# Mutating a minibinder against a Reinekea acyltransferase

The target is the RTX toxin-activating lysine-acyltransferase from Reinekea.

Target sequence: MNHDIESPLAVCSEIDATRLTDSARLGMVTDLALHQDELSEISIPQLVNRVCAAARIHQTRFFFDFKNRPYAYVSWAHFNEQQHRQLLAHNSGELEQPERFFIPRDAPYLWFYDLICPFSSPLQIFKTLKESMPTFAMAHLLQRSELDEHKRIRRIW

Starting binder sequence: MTERERKAEKAVIEAMKKVGYDLKPENIIPEVYYREGDPPENADLEFVLELSDDYDRDDLLKAIKDVRKQGFKVGAFPMPKEDFKKYKKKKS

Computed backbone of the complex, before any changes:
């Protein structure tokens, strides 16, 4: 009924990412990644691999500003309890590789892989995502930033 | 509003001015996002900025990076006038 503005992202354009070509996705992710300091050292093959793996299972979301310019990008996957525990224990090995991470699963543990948000706080992006994913009581981020080298895991909610 | 928030907002205003945008406190809404398990001083600050439709994204990025180099954990989100007005009313 009411159009409440609960967060700044509520006024953003809602472009459906499923309609994007692979080239468009790669272009937008690259544009965002160029401005994210944590990704300044990533190789093009590494970026392409993880973006395409997530896109193949349709577990990605782009955010756009009010001028329909890319603003943020996220990707995720779902895991069973055993896999979840492996990821938490920093003994996940193959599960951290995009081709093993981004497998479609009917499973309750939500894990984010990429969060590329050069303009915004990551916490605002996750607040918006939590509201769109109400069935997941918790979520984690597989952190790959050198800024937090002793922590590869971040609980989001 | 905490001293940390005031300093960060001032830094944002000055950084935006350097790239050509004369913002006043009434054009800015601060948001604080606390990280679970961290002390409050590690919270992220997000500034919603009233900007015109023709704002330059690269100018915004330059300003945000400038403020981050000063040691603030900040982000910014641009809004056009009408959306900003609605959002500000909700926050008041």
């Amino acid at each position: 009924m009411n159009h409440d503005i609960e967060s700044p992202l509520a006024v953003c354009s809602e472009i459906d990412a499923t309609r994007l070509t692979d080239s468009a996705r790669l272009g937008m992710v690259t544009d965002l990644a160029l401005h994210q300091d944590e990704l300044s050292e990533i190789s093009i093959p590494q970026l392409v691999n993880r973006v395409c793996a997530a896109a193949r299972i349709h577990q990605t979301r782009f955010f756009f500003d009010f001028k329909n310019r890319p603003y943020a990008y996220v990707s995720w996957a779902h895991f069973n309890e055993q896999q979840h525990r492996q990821l938490l224990a920093h003994n996940s090995g193959e599960l951290e590789q995009p081709e093993r991470f981004f497998i479609p699963r009917d499973a309750p543990y939500l894990w984010f892989y990429d969060l590329i948000c050069p303009f915004s706080s990551p916490l605002q992006i996750f607040k918006t995502l939590k509201e769109s994913m109400p069935t997941f009581a918790m979520a984690h981020l597989l952190q790959r930033s050198e800024l937090d080298e002793h922590k590869r895991i971040r609980r989001i909610w | 509003m905490t001293e940390r928030e005031r300093k960060a907002e001032k830094a944002v205003i000055e950084a935006m001015k350097k790239v050509g945008y004369d913002l006043k406190p009434e054009n800015i809404i601060p948001e604080v996002y606390y990280r679970e398990g961290d002390p409050p001083e590690n919270a992220d600050l997000e500034f919603v900025l009233e900007l015109s439709d023709d704002y330059d994204r690269d100018d915004l990025l330059k300003a945000i990076k400038d403020v981050r180099k000063q040691g603030f954990k900040v982000g910014a989100f641009p809004m056009p006038k009408e959306d900003f007005k609605k959002y500000k009313k909700k926050k008041s």

Every structure and binding effect described here is a computational prediction rather than a measurement.

## 1. Y33S and R57F

Problem: Is predicted binding preserved in the Y33S/R57F mutant?

Solution: No, it's reduced, and the starting design remains the parent sequence. There, binder Tyr33 rests against target Leu123, Gln124 and Lys127, while binder Arg57 forms a salt bridge with target Asp31 and hydrogen-bonds to the backbone of target Pro70. Serine offers much less surface, and phenylalanine can make neither polar bond. Either loss could matter, but the mutant cannot be placed reliably.

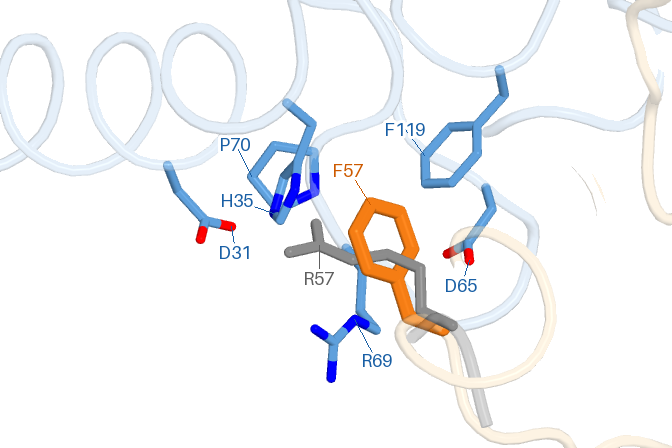
R57F near target Asp31, Pro70 and Phe119, with the old side chain gray, the new one orange and target residues blue. Only one of the repeated predictions is pictured each time, with dashes for its possible hydrogen bonds; the text goes by what most predictions agree on, which may be fewer bonds.

## 2. P80N

Problem: How does P80N affect predicted binding strength?

Solution: It increases, and P80N joins the parent sequence. Both proline and asparagine touch target Phe66 from this binder loop. Binder Tyr55 gains contact with target Lys67, while binder Asp53 leaves Phe66. Removing proline may relax the loop, though the contacts offer no clear explanation.

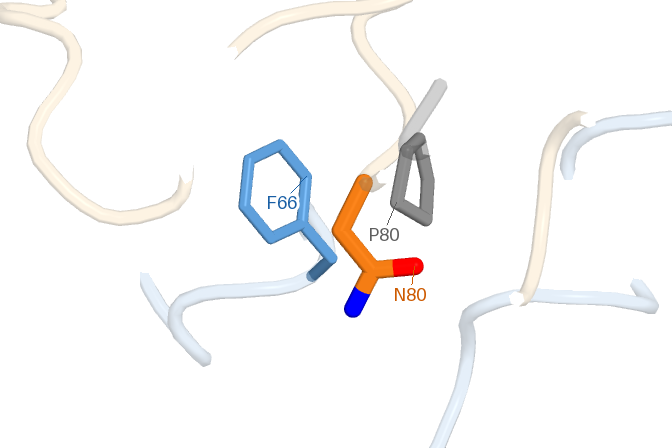
P80N beside target Phe66.

## 3. D54E

Problem: D54E: keep or toss, binding-wise?

Solution: Either, as predicted binding is about the same. The parent sequence stays. In its binder loop, Asp54 only grazes target Lys67, and the longer glutamate finds no lasting partner.

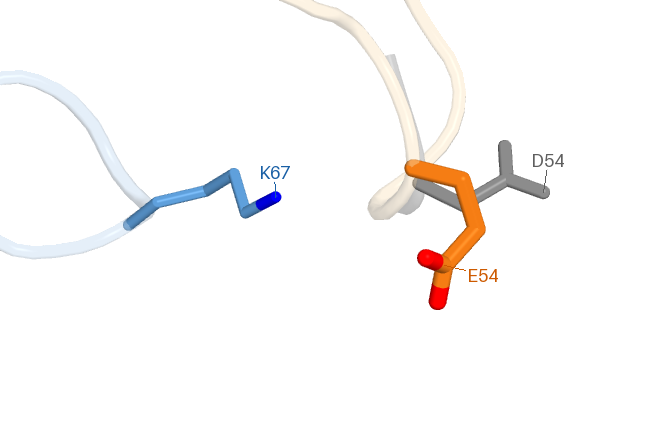
D54E beside target Lys67.

## 4. D44N and Y55D

Problem: Do D44N and Y55D leave predicted affinity intact?

Solution: Yes, it is essentially unchanged, and neither is carried forward. On the binder's second strand, Asn44 still touches target Ser121 and Leu123 but loses the hydrogen bond to Ser121. In the binder loop, Asp55 trades tyrosine's contacts with target Asp65 and Phe66 for salt bridges to target Lys67 and Arg69. Gains and losses may cancel.

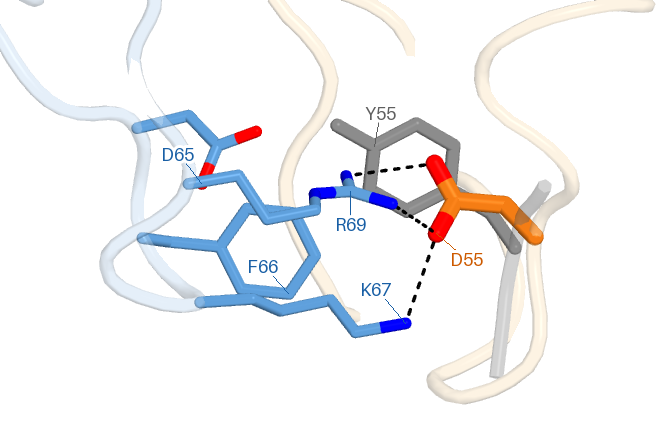
Y55D among target Asp65, Phe66, Lys67 and Arg69.

## 5. Y33R and D58N

Problem: True or false: the Y33R/D58N mutant is expected to outperform the parent sequence.

Solution: False, it is expected to underperform. On the binder's first strand, Arg33 keeps target Leu123 but loses Gln124 and Lys127, perhaps because a positive charge suits that lysine less than an aromatic ring does. Binder Asn58, in the second helix, only brushes target His35, although it could share responsibility.

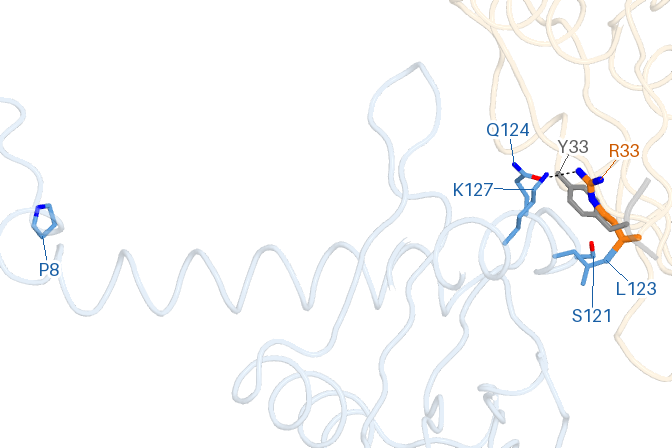
Y33R near target Leu123, Gln124 and Lys127.

## 6. D44L and D83E

Problem: Is the D44L/D83E mutant predicted to be the better binder?

Solution: No, it is predicted worse. Binder Leu44 lies against target Ser121 and Pro122 but cannot supply aspartate's hydrogen bond, and binder Glu46 loses its bond to the Ser121 backbone. In the third helix, binder residue 83 switches from target Val11 to Phe66. The missing hydrogen bonds are a plausible cause.

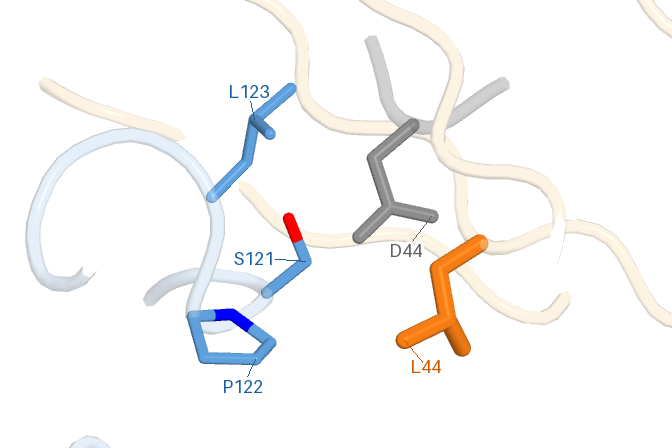
D44L beside target Ser121, Pro122 and Leu123.

## 7. E31Q and K91R

Problem: Is predicted binding preserved with E31Q and K91R?

Solution: Preserved and improved, so both enter the parent sequence. Neither old residue has a stable target contact. Now Gln31, on the binder's first strand, sits against target Ile5, which binder Arg91 grazes from the third helix. Binder Glu46 and Tyr55 gain hydrogen bonds to target Gln124 and Arg69, respectively. Removing a negative charge near target Glu6 may help, though neither mutation is tested alone.

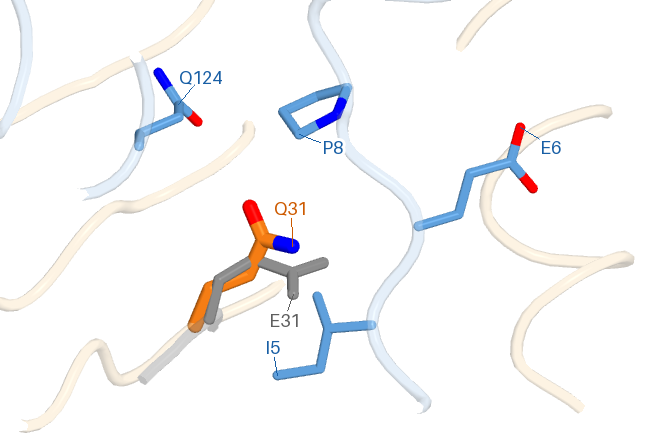
E31Q near target Ile5, Glu6, Pro8 and Gln124.

## 8. Q31E and A76L

Problem: What do Q31E and A76L do to computed binding strength?

Solution: It decreases. Back as glutamate, binder residue 31 loses target Ile5. On the third strand, binder Leu76 retains alanine's backbone hydrogen bonds to target Tyr71 and Phe119, but its bulk adds no contact, and binder Leu61 loses target Pro118. The restored charge or crowding could be responsible.

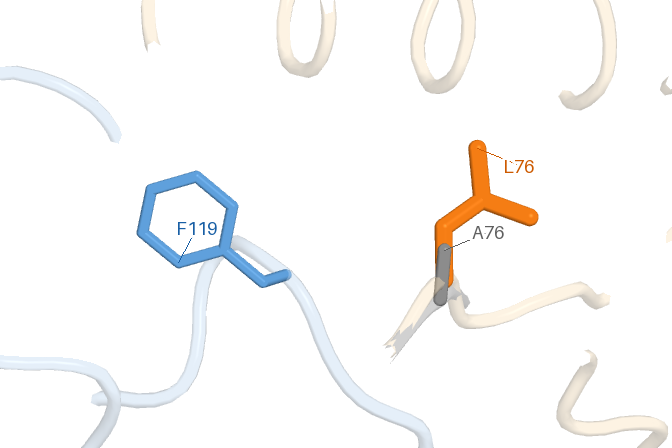
A76L beside target Phe119.

## 9. D53V and K65L

Problem: D53V with K65L: keep or toss?

Solution: Toss; predicted binding worsens. Val53, in a binder loop, adds contact with target Phe66, but binder Tyr55 lets go of target Arg69. In the binder's second helix, Leu65 loses lysine's faint touch on target His35. The new hydrophobic contact apparently does not make up for the other changes.

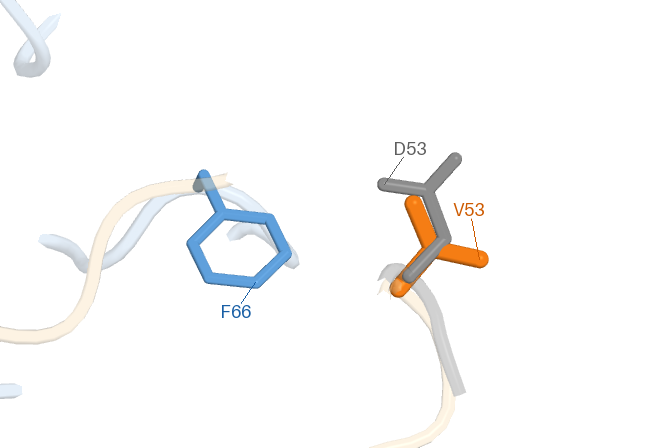
D53V beside target Phe66.

## 10. Y55G and K65D

Problem: Do Y55G and K65D leave modelled affinity unchanged?

Solution: No, it actually increases, and both join the parent sequence. Binder Gly55 gives up tyrosine's side-chain contacts, but the backbones of binder residues 54 and 55 now hydrogen-bond to target Arg69. Binder Ile29 also reaches target Ile5. Glycine's flexibility may let the loop settle differently. Binder Asp65 has no steady partner, yet could contribute indirectly.

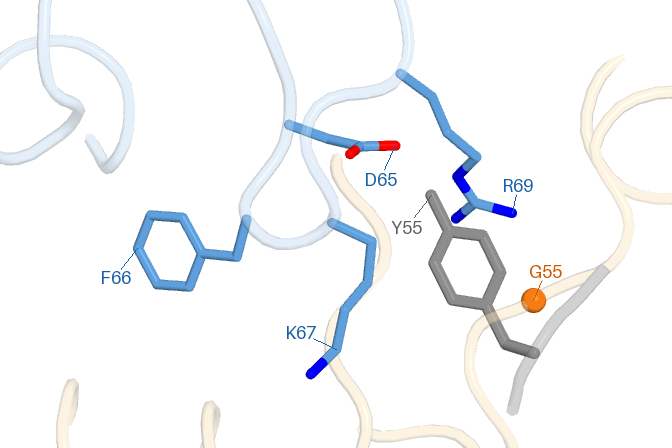
Y55G among target Asp65, Phe66, Lys67 and Arg69.

## 11. G75N

Problem: True or false: the G75N mutant is predicted to outperform the parent sequence.

Solution: False, it is predicted to fall far behind, and its placement is uncertain. Gly75, on the binder's third strand, lies just within reach of target Phe119, Ser120 and Ser121. There is probably no room for a side chain so close to the backbone bonds of binder Ala76.

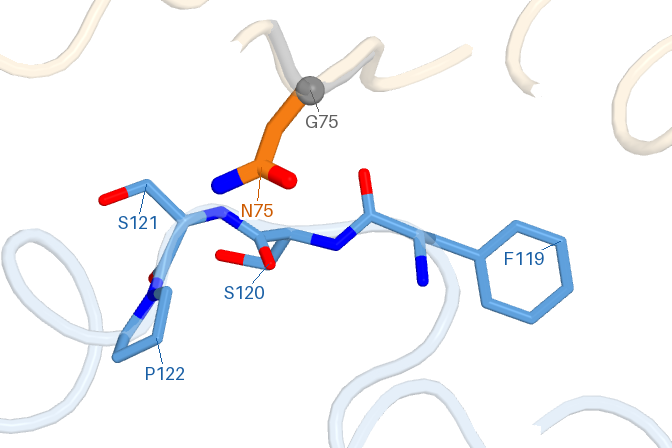
G75N laid onto the parent's pose, near target Phe119, Ser120, Ser121 and Pro122.

## 12. Q31E and A76G

Problem: Is the Q31E/A76G mutant predicted to bind better?

Solution: No, it is predicted far worse. In the current parent sequence, binder Gln31 hydrogen-bonds to the backbone of target Ile5 and Glu6. Glutamate lacks the amide donor and loses both bonds. Binder Gly76 keeps its backbone bonds but may loosen the strand, so both mutations could contribute.

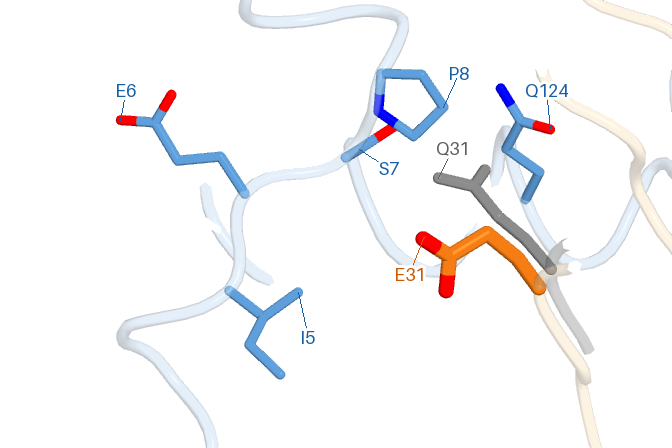
Q31E near target Ile5, Glu6, Ser7 and Pro8.

## 13. P78V and N80F

Problem: Does predicted binding survive P78V and N80F?

Solution: No, it's greatly reduced, and no reliable complex emerges. Binder Pro78, on the third strand, only skims target Asp65, Arg69 and Tyr71, as binder Asn80 does target Lys67. Such light contacts don't explain the drop; altered backbone shape or phenylalanine's bulk might.

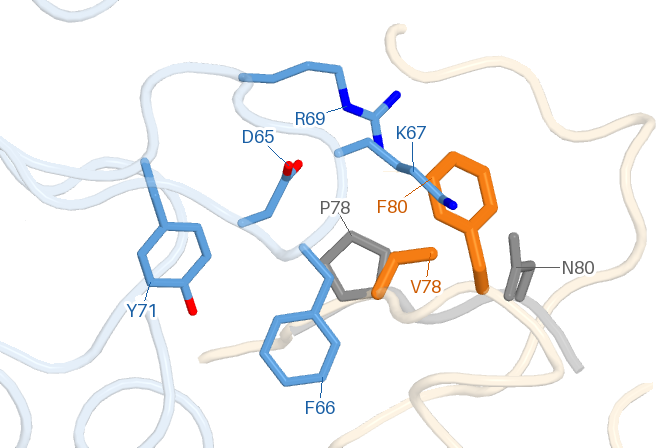
P78V and N80F laid onto the parent's pose, near target Phe66, Lys67, Arg69 and Tyr71.

## 14. G55D and Y87V

Problem: What is the impact of G55D and Y87V on predicted binding strength?

Solution: It decreases sharply. From the third helix, binder Tyr87 spans target Ile5, Glu6, Pro8, Val11 and Phe66, whereas the small valine reaches only Val11. Binder Asp55 gains salt bridges to target Lys67 and Arg69, but losing the ring, glycine's flexibility or both seems to outweigh them.

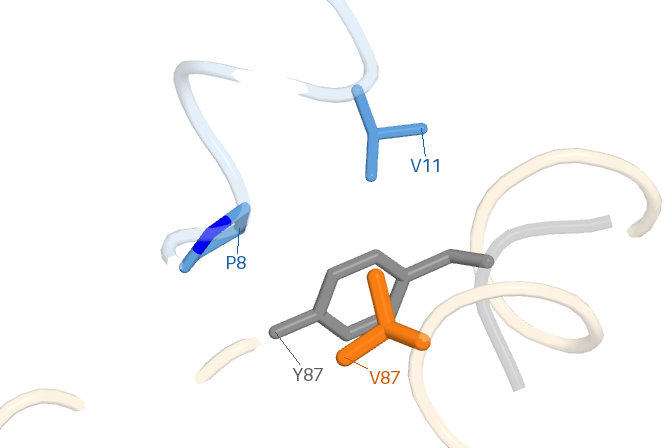
Y87V near target Pro8 and Val11, with the old binder laid onto the new pose.

## 15. R57Y and F77Y

Problem: R57Y with F77Y: keep or toss?

Solution: Toss; predicted binding is much worse, with no trustworthy placement. Tyrosine cannot reproduce the salt bridge from Arg57, in the binder's second helix, to target Asp31. On the third strand, binder Phe77 nestles among target Pro8, Leu9, Asp65, Phe66 and Tyr71, where an added hydroxyl may fit poorly.

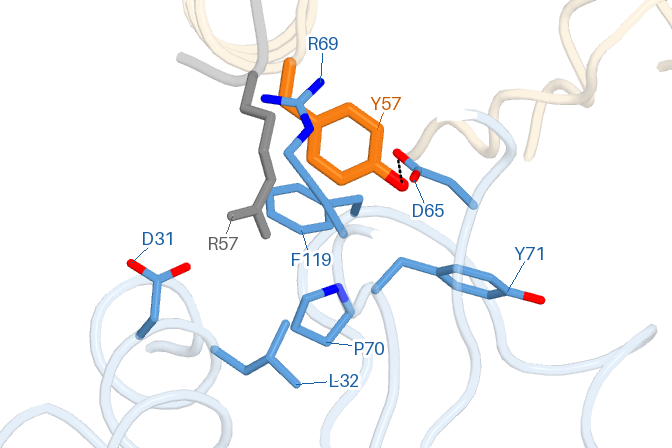
R57Y near target Asp31, Arg69, Pro70 and Phe119.

## What this target wants

The best design is mutant 10, which carries E31Q, Y55G, K65D, P80N and K91R. It is predicted to bind far better than the starting design, with a confidently modelled interface.

Final sequence: MTERERKAEKAVIEAMKKVGYDLKPENIIPQVYYREGDPPENADLEFVLELSDDGDRDDLLKAIDDVRKQGFKVGAFPMNKEDFKKYKKKRS

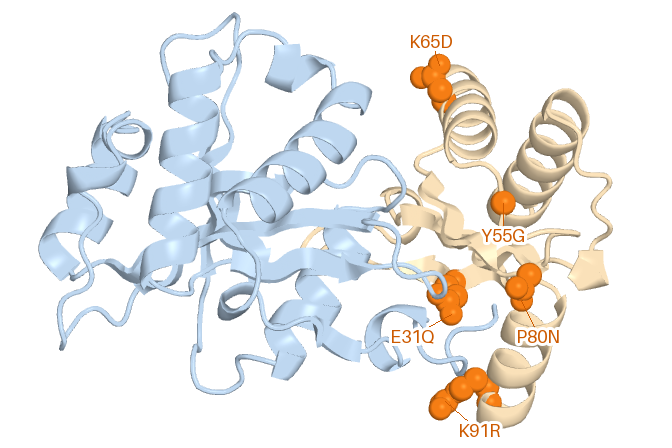
The final complex, with the target pale blue, the binder pale orange and side chains that differ from the start as orange spheres.

The predictions favor a binder that surrounds target Phe119 with hydrophobic Leu60, Leu61 and Ile64 and bonds to its backbone through Ala76, next to a tiny Gly75. They favor aromatic rings at binder positions 33, 77 and 87, and arginine at 57 facing target Asp31. Binder Asp44 and Glu46 supply hydrogen bonds to target Ser121, neutral Gln31 suits the target's N-terminal backbone, and glycine at binder position 55 accompanies backbone bonding to target Arg69.

The predictions disfavor added bulk at binder position 75. Less certainly, since these mutations come in pairs, they disfavor glutamate at 31, leucine at 44, aromatics at 57, and replacing Tyr33, Ala76, Phe77, Pro78 or Tyr87. Extra salt bridges are no guarantee of progress, as neither mutant with binder Asp55 improves on its parent sequence.